The target is a bacterial NTP pyrophosphohydrolase MazG-like domain-containing protein.

Target sequence: MELKELQTRVDSWIKEYGVRYFNELTNMAILTEEVGELARVMARKYGEQSFKAGEKENLADEMADVLWVLTCLANQTGVDLTEAMESNFAKKTNRDRKRHKNNPKIQEH

Starting nanobody, numbered sequentially along its chain: QVQLVETGGGLVQAGGSLRLSCAASGSIRRIKLMGWFRQAPGKEREFVATILRVLGNTYYADSVKGRFTISRDNGKNMVYLQMHSLKPEDTAIYYCAAARSYYGFGSGSYDYWGQGTQVTVSS

Backbone model:
Amino acid sequence: MELKELQTRVDSWIKEYGVRYFNELTNMAILTEEVGELARVMARKYGEQSFKAGEKENLADEMADVLWVLTCLANQTGVDLTEAMESNFAKKTNRDRKRHKNNPKIQEH
Amino acid sequence: QVQLVETGGGLVQAGGSLRLSCAASGSIRRIKLMGWFRQAPGKEREFVATILRVLGNTYYADSVKGRFTISRDNGKNMVYLQMHSLKPEDTAIYYCAAARSYYGFGSGSYDYWGQGTQVTVSS
Repeated sequence: MELKELQTRVDSWIKEYGVRYFNELTNMAILTEEVGELARVMARKYGEQSFKAGEKENLADEMADVLWVLTCLANQTGVDLTEAMESNFAKKTNRDRKRHKNNPKIQEH
Repeated sequence: QVQLVETGGGLVQAGGSLRLSCAASGSIRRIKLMGWFRQAPGKEREFVATILRVLGNTYYADSVKGRFTISRDNGKNMVYLQMHSLKPEDTAIYYCAAARSYYGFGSGSYDYWGQGTQVTVSS
């Protein structure tokens, strides 16, 4: 699924089934909560904690919840995630080239 | 599993008030939203109000805004619907609902449902 398709499908789902978006600041607070839930699952799968009896956690589902809310925020604020990521990659690549170009050891190899 | 039990329904005259209660039990930690829906005979179940469990933000259908108030008591795992200025159009079975996700206000966003309590508003 492409990021543009994801943004379109989330927007369509909200308008058909969800009625309307939560406002931007509420969604920002919700995003923070979803990241906390993801962190809890990560700590129990890869850390010293364990799930309580009767609990079932799904890492993919927690990641999807985080992505859902972030996508809502992108839609509400007019951010095109594809363009944002392409610009971000270009910025990172330019910074790394500048550092490597100025380091004589890197240039020899 | 989450279990929801509604109480407080009944018969009331137009202009009157009722308070509905919903007791939640079971694995409620993952619940994000709690809310109220209603269904009149021959009609689809419609959204009434919802409250975000952690943030406390409230949302209302336009038809009840200003007349109904949703609230929550986190210590007792209770959600309430205070209804004022009741109209015959408010006659319905009222359902408590709970959701594990922040997908929205539509009935399809809610994972758990109570059995319902009848509210009848006479003219």

Every structure and every effect on binding described here comes from computation rather than measurement.

Were the binder to take on L55M/G106V, the predicted result would be essentially no change in binding. The mutant swaps a CDR2 leucine for the more flexible methionine and puts a branched side chain on a CDR3 glycine. Neither it nor the starting design settles into a reliable position on the target, so there are no contacts to compare, and the starting design remains the incumbent.

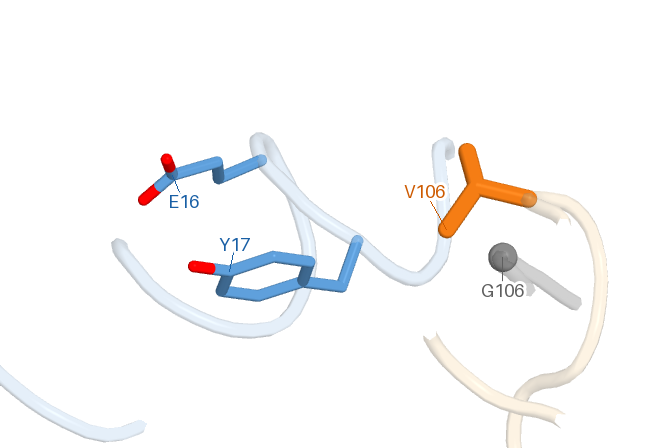
G106V near the target's Glu16 and Tyr17, with the old side chain in gray, the new one in orange and target residues in blue. Each close-up shows one of several predicted models, with close polar atoms joined by dashes; the discussion ignores those that don't recur across predictions.

Introduced into the incumbent, L55K/Y102F produces a predicted loss in binding. CDR2 gains a positive charge in place of a hydrophobic group, while the binder's Tyr102 in CDR3 keeps its ring and loses its hydroxyl. With the docking still uncertain, we cannot say which change costs more.

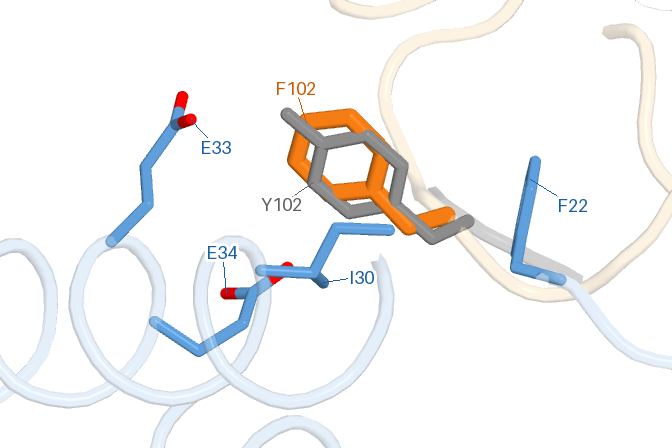
Y102F with the target's Phe22, Ile30, Glu33 and Glu34.

When you put R29Y/N57L into the binder, predicted affinity holds about level. A charged CDR1 residue turns aromatic and a polar CDR2 residue turns aliphatic. The added hydrophobic surface brings no well-defined complex, and neither change is kept.

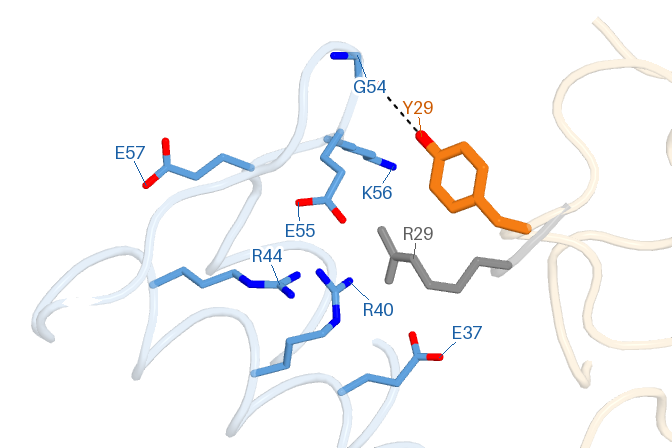
R29Y with target residues including Glu37, Arg40 and Arg44.

With S101T/G106D, the expected result is again little change in binding. Both lie in CDR3, where one adds a methyl group and the other replaces a flexible glycine with an acid. The binder's placement stays unresolved, and the incumbent stands.

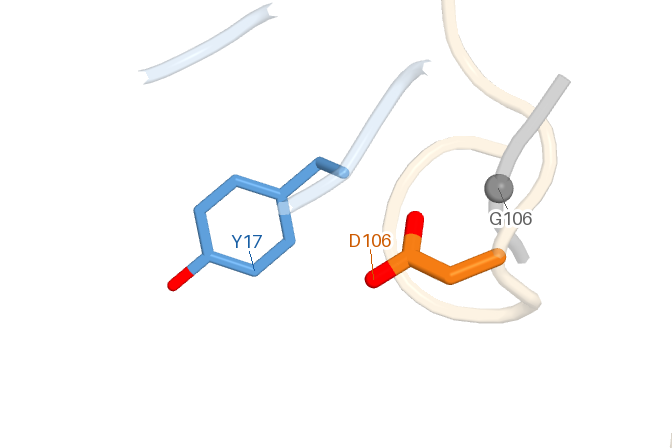
G106D beside the target's Tyr17.

Made in the incumbent, K32Y/Y103F produces a loss in computed binding. It replaces a CDR1 lysine with an aromatic ring and removes the hydroxyl from the binder's Tyr103 in CDR3. There are no dependable contacts to explain the drop or to divide it between the changes.

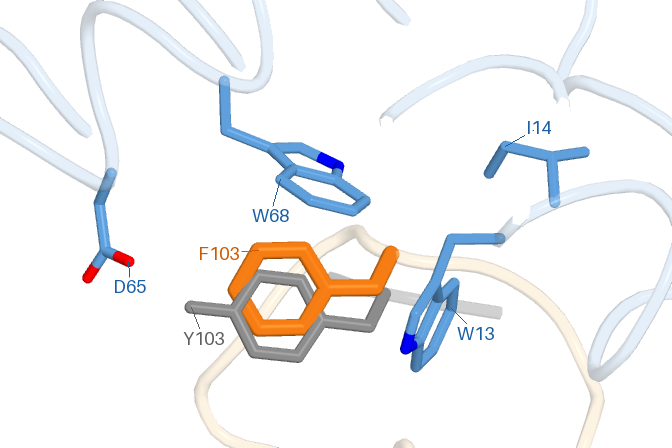
Y103F with the target's Trp13, Ile14, Asp65 and Trp68.

Put R29N/Y102I/G104F/G106E into the binder, and predicted affinity falls. CDR1 loses a positive charge, while CDR3 gives up a tyrosine and two glycines. Replacing glycines narrows the shapes a loop can adopt, which might matter here, but there is no trustworthy complex in which to check that.

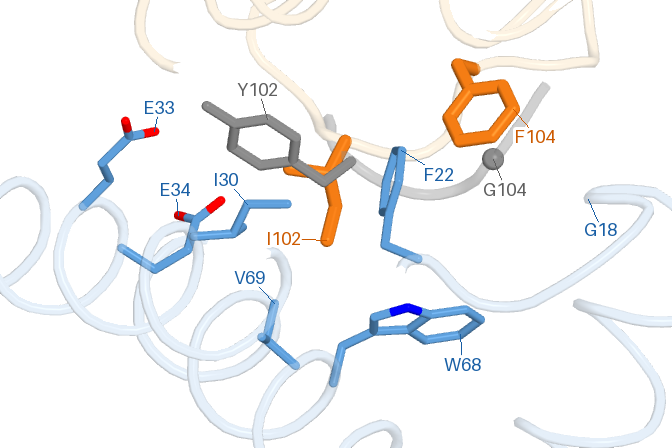
Y102I/G104F with target residues including Phe22, Ile30, Trp68 and Val69.

Were the binder to adopt N57S/Y102K/G104S/S109R, the predicted result would be weaker binding. This mutant shortens a CDR2 side chain, adds positive charge to CDR3 and again replaces the binder's Gly104. The target has plenty of acidic residues, yet the added lysine and arginine do not bring about a defined binding mode.

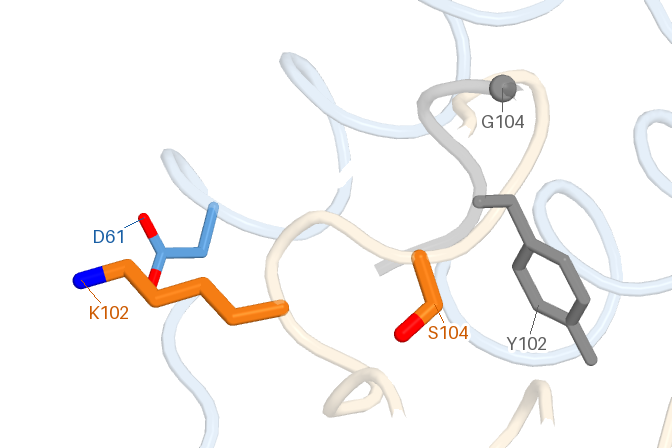
Y102K/G104S near the target's Asp61, with the old binder laid onto the new pose.

Introduced alone into the incumbent, Y102E produces a predicted loss in binding. Here the cost belongs to a single change: in the starting design, an acid serves less well than the aromatic ring at this CDR3 position. Neither version docks convincingly, so the structural reason is unknown.

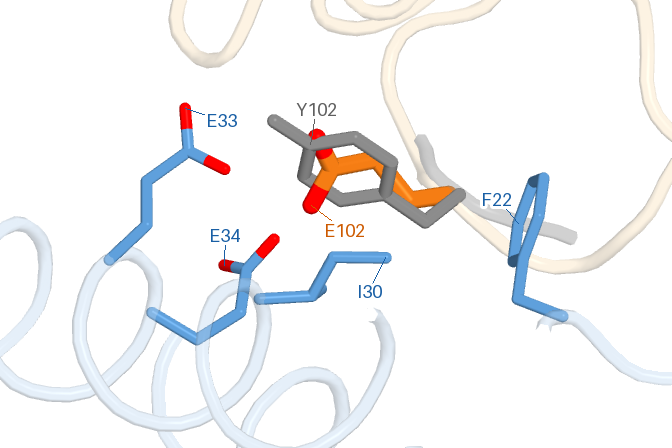
Y102E with the target's Phe22, Ile30, Glu33 and Glu34.

When you put V54N/G106L into the binder, predicted affinity rises, and this mutant becomes the incumbent. The complex is now defined well enough to read. In CDR2 the new Asn54 only grazes the target's Glu33, while in CDR3 Leu106 rests against the target's Val19. A leucine offers hydrophobic surface that glycine lacks, and an amide is a more natural neighbor for a carboxylate than valine is. Either could help, and the pair does not separate them.

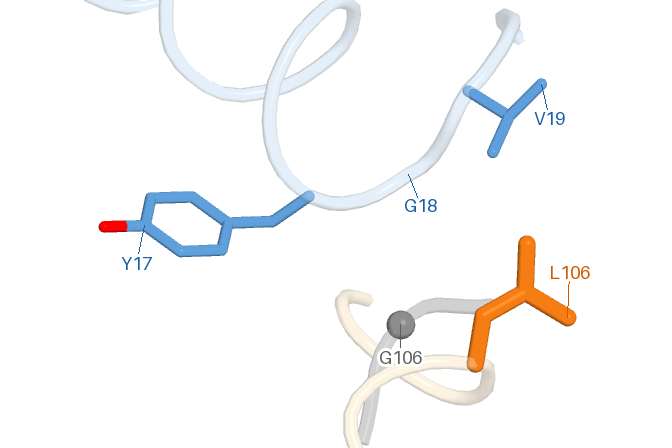
G106L with the target's Tyr17, Gly18 and Val19.

If the binder takes on R30S/I31T/L33R/G104S, the predicted result is a loss of binding, and the docking becomes uncertain again. In the incumbent, Arg30 of CDR1 forms salt bridges with the target's Glu37 and Glu62, which a short, neutral serine cannot reproduce. The binder's Ile31 and Leu33 have no steady partner on the target, and its Gly104 just brushes the target's Trp13 and Tyr17. Losing the arginine is a plausible cause, though a side chain at 104 could also disturb CDR3.

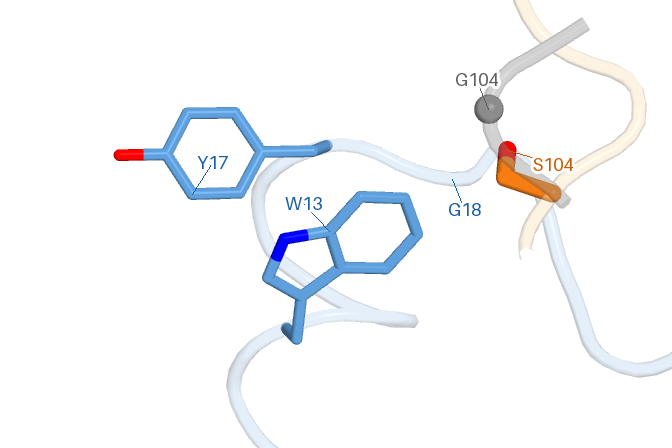
G104S with the target's Trp13, Tyr17 and Gly18.

Placed in the incumbent, R29A/Y102R/Y103K/G104R produces a loss in modelled binding, with no reliable complex left. The binder's Arg29 had paired with the target's Glu37 while lying against the like-charged Arg40. Its Tyr102 had touched the target's Ile30 and hydrogen-bonded to Glu33.

The binder's Tyr103 is the most extensively engaged of the residues replaced. In the incumbent it sits among the target's Trp13, Ile14, Phe22, Trp68, Val69 and Cys72, and hydrogen-bonds to Asn27. That largely hydrophobic pocket suits an aromatic ring and would be a costly place to bury a lysine. I suspect this change most, although it is not tested alone.

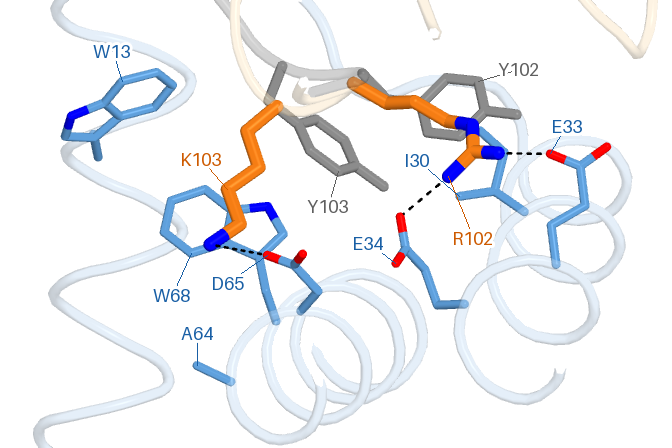
Y103K/Y102R with target residues including Trp13, Ile30, Glu33, Glu34 and Trp68.

When you put L52A/N54S into the binder, computed affinity falls. Both changes shorten CDR2 side chains: Leu52 had leaned on the target's Phe22, and Asn54 had only a glancing contact with its Glu33. Alanine probably cannot reach the phenylalanine ring, making that the likelier cost, but the mutant's placement is too uncertain to confirm it.

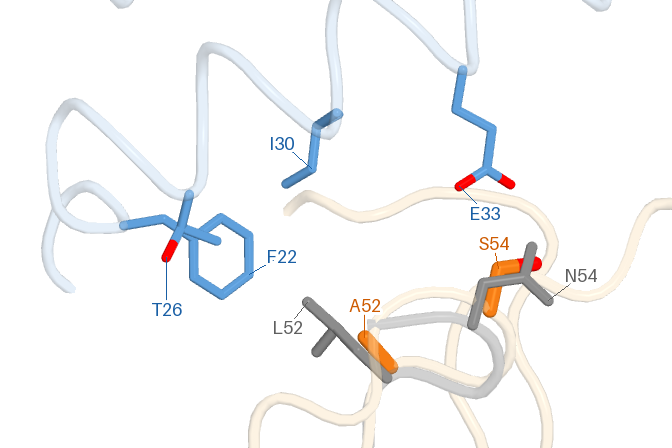
L52A/N54S with the target's Phe22, Thr26, Ile30 and Glu33.

Were the binder to take on I28L/L33K/Y102E/S109N, the predicted result would be a large improvement in binding, and all four changes go forward in the new incumbent. The CDR1 positions 28 and 33 make no steady contact with the target before or after. In CDR3, Glu102 gives up the tyrosine's hydrogen bond to the target's Glu33 and lies against its Phe22 and Ile30, with the carboxylate close to the like-charged Glu33 and Glu34. The binder's Asn109 lightly touches the target's Trp13 and Tyr17, where serine had no steady contact.

Unchanged residues gain as well. The binder's Tyr103 now reaches the target's Ile30, and its Phe105 makes a backbone-to-backbone hydrogen bond with the target's Tyr17. This suggests that CDR3 seats itself better as a whole. Y102E was unfavorable alone in the starting design and puts an acid beside acids here, so its effect may depend on its surroundings, or the other changes may outweigh it.

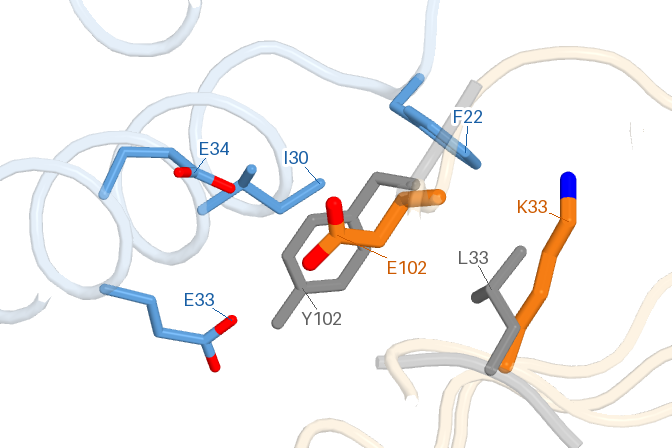
Y102E/L33K with the target's Phe22, Ile30, Glu33 and Glu34.

Introduced into this incumbent, L106Y produces no net change in predicted binding. The binder's Leu106 now lies against the target's Tyr17, and a tyrosine does the same. Elsewhere the binder's Leu55 picks up contact with the target's Glu33, while the Arg30 salt bridge to the target's Glu37 and the Leu52 contact with its Phe22 drop out. The ring seems to offer no overall advantage, and leucine stays.

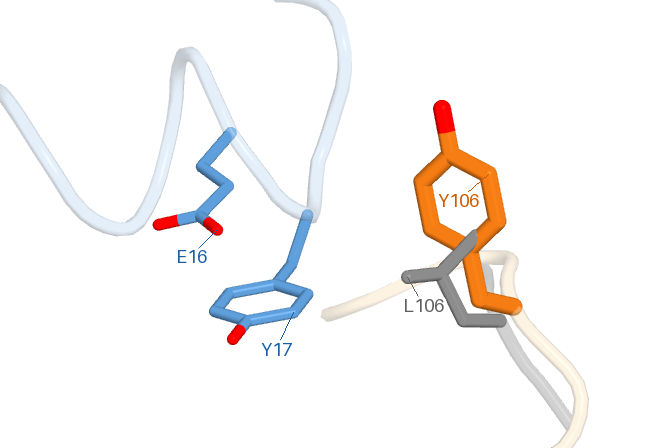
L106Y with the target's Glu16 and Tyr17.

When you put G108V into the binder, predicted affinity rises, and the mutant takes over as the incumbent. The CDR3 glycine had no steady contact with the target, whereas valine sits against the target's Tyr17. Since this is the only change, the gain is its own. The likely reason is added hydrophobic contact with the ring on that helix, perhaps helped by a less flexible loop.

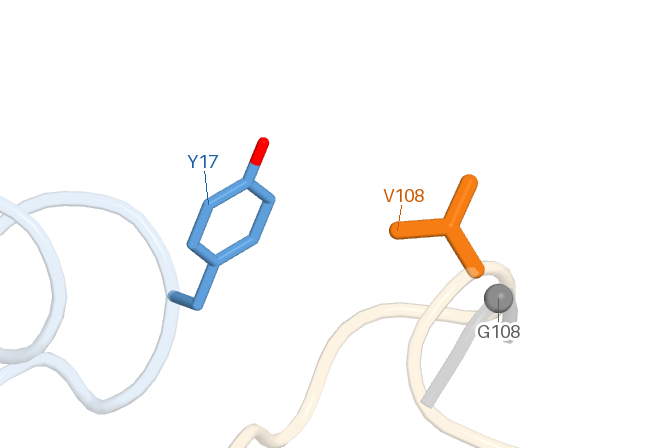
G108V beside the target's Tyr17.

Were the binder to carry F105T, the predicted result would be a large loss of binding. In the incumbent, Phe105 of CDR3 covers the target's Gly18 and Phe22 while its backbone hydrogen-bonds to that of Tyr17. Threonine instead touches the target's Ile14 and hydrogen-bonds to the backbone of Arg20.

The neighboring residues rearrange too. The binder's Glu102 and Tyr103 both lose the target's Phe22, and Tyr103 loses its hydrogen bond to Asn27. New hydrogen bonds involving the backbone link the binder's Tyr103 to the target's Trp68, and its Gly104 to Phe22 and Asn27, but they do not compensate. I infer that the large ring, fitting over a target glycine that leaves it room, holds the loop in its favored arrangement.

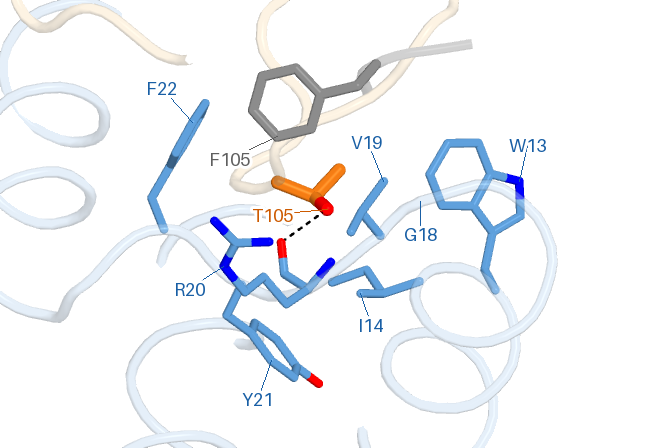
F105T with target residues including Ile14, Gly18, Arg20 and Phe22, with the old binder laid onto the new pose.

Introduced into the incumbent that now carries Val108, L106Y produces no net change in computed binding. Tyrosine again takes over the leucine's contact with the target's Tyr17. The binder's Leu52 again loses the target's Phe22, and this time its Arg30 loses the salt bridge to Glu62. Either bulky side chain apparently serves at 106, so leucine is retained.

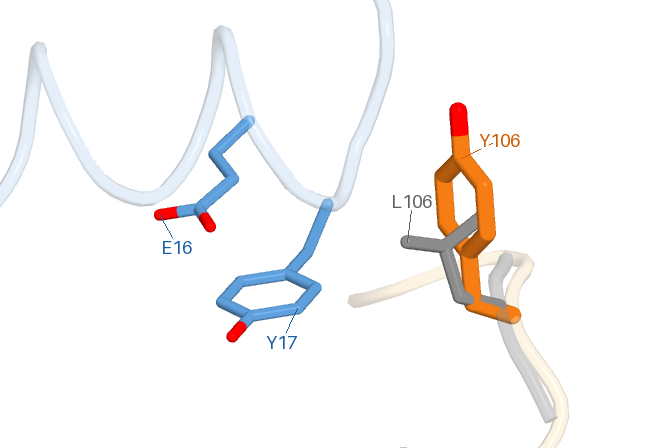
L106Y shown against the target's Glu16 and Tyr17.

When you put E102P/Y103F into the binder, predicted affinity holds, and the incumbent is unchanged. Pro102 keeps contact with the target's Ile30 and removes the charge near Glu33 and Glu34, but lets go of Phe22. The binder's Phe103 fills the same pocket as the tyrosine, adding the target's Ile14 and losing the hydrogen bond to Asn27. The hydroxyl therefore looks dispensable in this pairing, although relief of charge repulsion could be masking a cost.

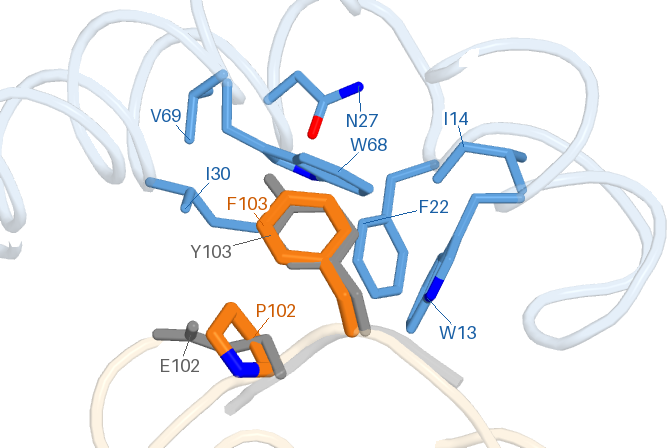
Y103F/E102P with the target's Trp13, Ile14, Phe22, Asn27, Ile30, Trp68 and Val69.

Were the binder to take on N54G/Y59V/G104R/F105I, the predicted result would be a large loss of binding, with no dependable docking left. The binder's Tyr59 in CDR2 and Phe105 in CDR3 had both rested on the target's Phe22, and both become smaller, branched residues. Its Asn54 had just grazed the target's Glu33, and its Gly104 had skimmed Trp13, Tyr17 and Gly18, where an arginine may not fit. Losing the ring at 105 is consistent with the F105T result, but any of these changes could contribute.

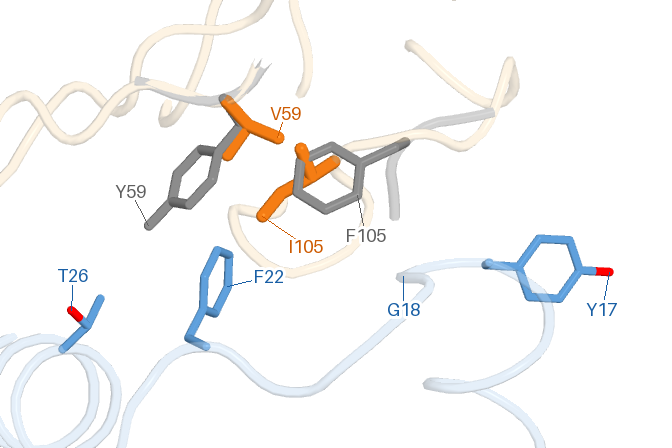
F105I/Y59V with the target's Tyr17, Gly18, Phe22 and Thr26, with the mutant laid onto the earlier design's pose.

The best design overall carries I28L/L33K/V54N/Y102E/G106L/G108V/S109N. It is predicted to bind far better than the starting nanobody, through an interface that is modelled with confidence.

Final sequence: QVQLVETGGGLVQAGGSLRLSCAASGSLRRIKKMGWFRQAPGKEREFVATILRNLGNTYYADSVKGRFTISRDNGKNMVYLQMHSLKPEDTAIYYCAAARSEYGFLSVNYDYWGQGTQVTVSS

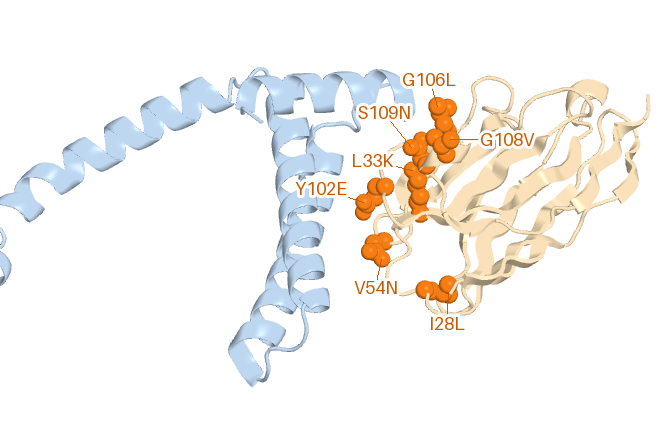
The final complex, with the target in pale blue, the binder in pale orange and the side chains that differ from the start as orange spheres.

For this target, the predictions favor a CDR3 built around aromatic residues at 103 and 105. The binder's 103 occupies the pocket formed by the target's Trp13, Phe22, Ile30, Trp68 and Val69, where tyrosine also hydrogen-bonds to Asn27 and phenylalanine is tolerated alongside Pro102. Phenylalanine at 105 covers the target's Gly18 and Phe22 and has the clearest support from a single change. The target's Tyr17 is best served by leucine or tyrosine at the binder's 106 and valine at 108, with Asn109 also against it.

Around that core, the modelled interface uses the binder's Leu52 and Tyr59 on the target's Phe22, Leu55 on Ala29 and Ile30, Asn57 for a hydrogen bond to Thr26, and Arg30 for a salt bridge to Glu62. None of these is tested alone. The binder's Glu102 touches the target's Phe22 and Ile30, but nothing shows that its charge helps.

Above all, the predictions argue against a small polar residue in place of the binder's Phe105. More tentatively, since the evidence comes from combined changes, they favor keeping Gly104 and Arg30, preserving the bulky side chains around the target's Phe22, and keeping charge out of the pocket that holds Tyr103.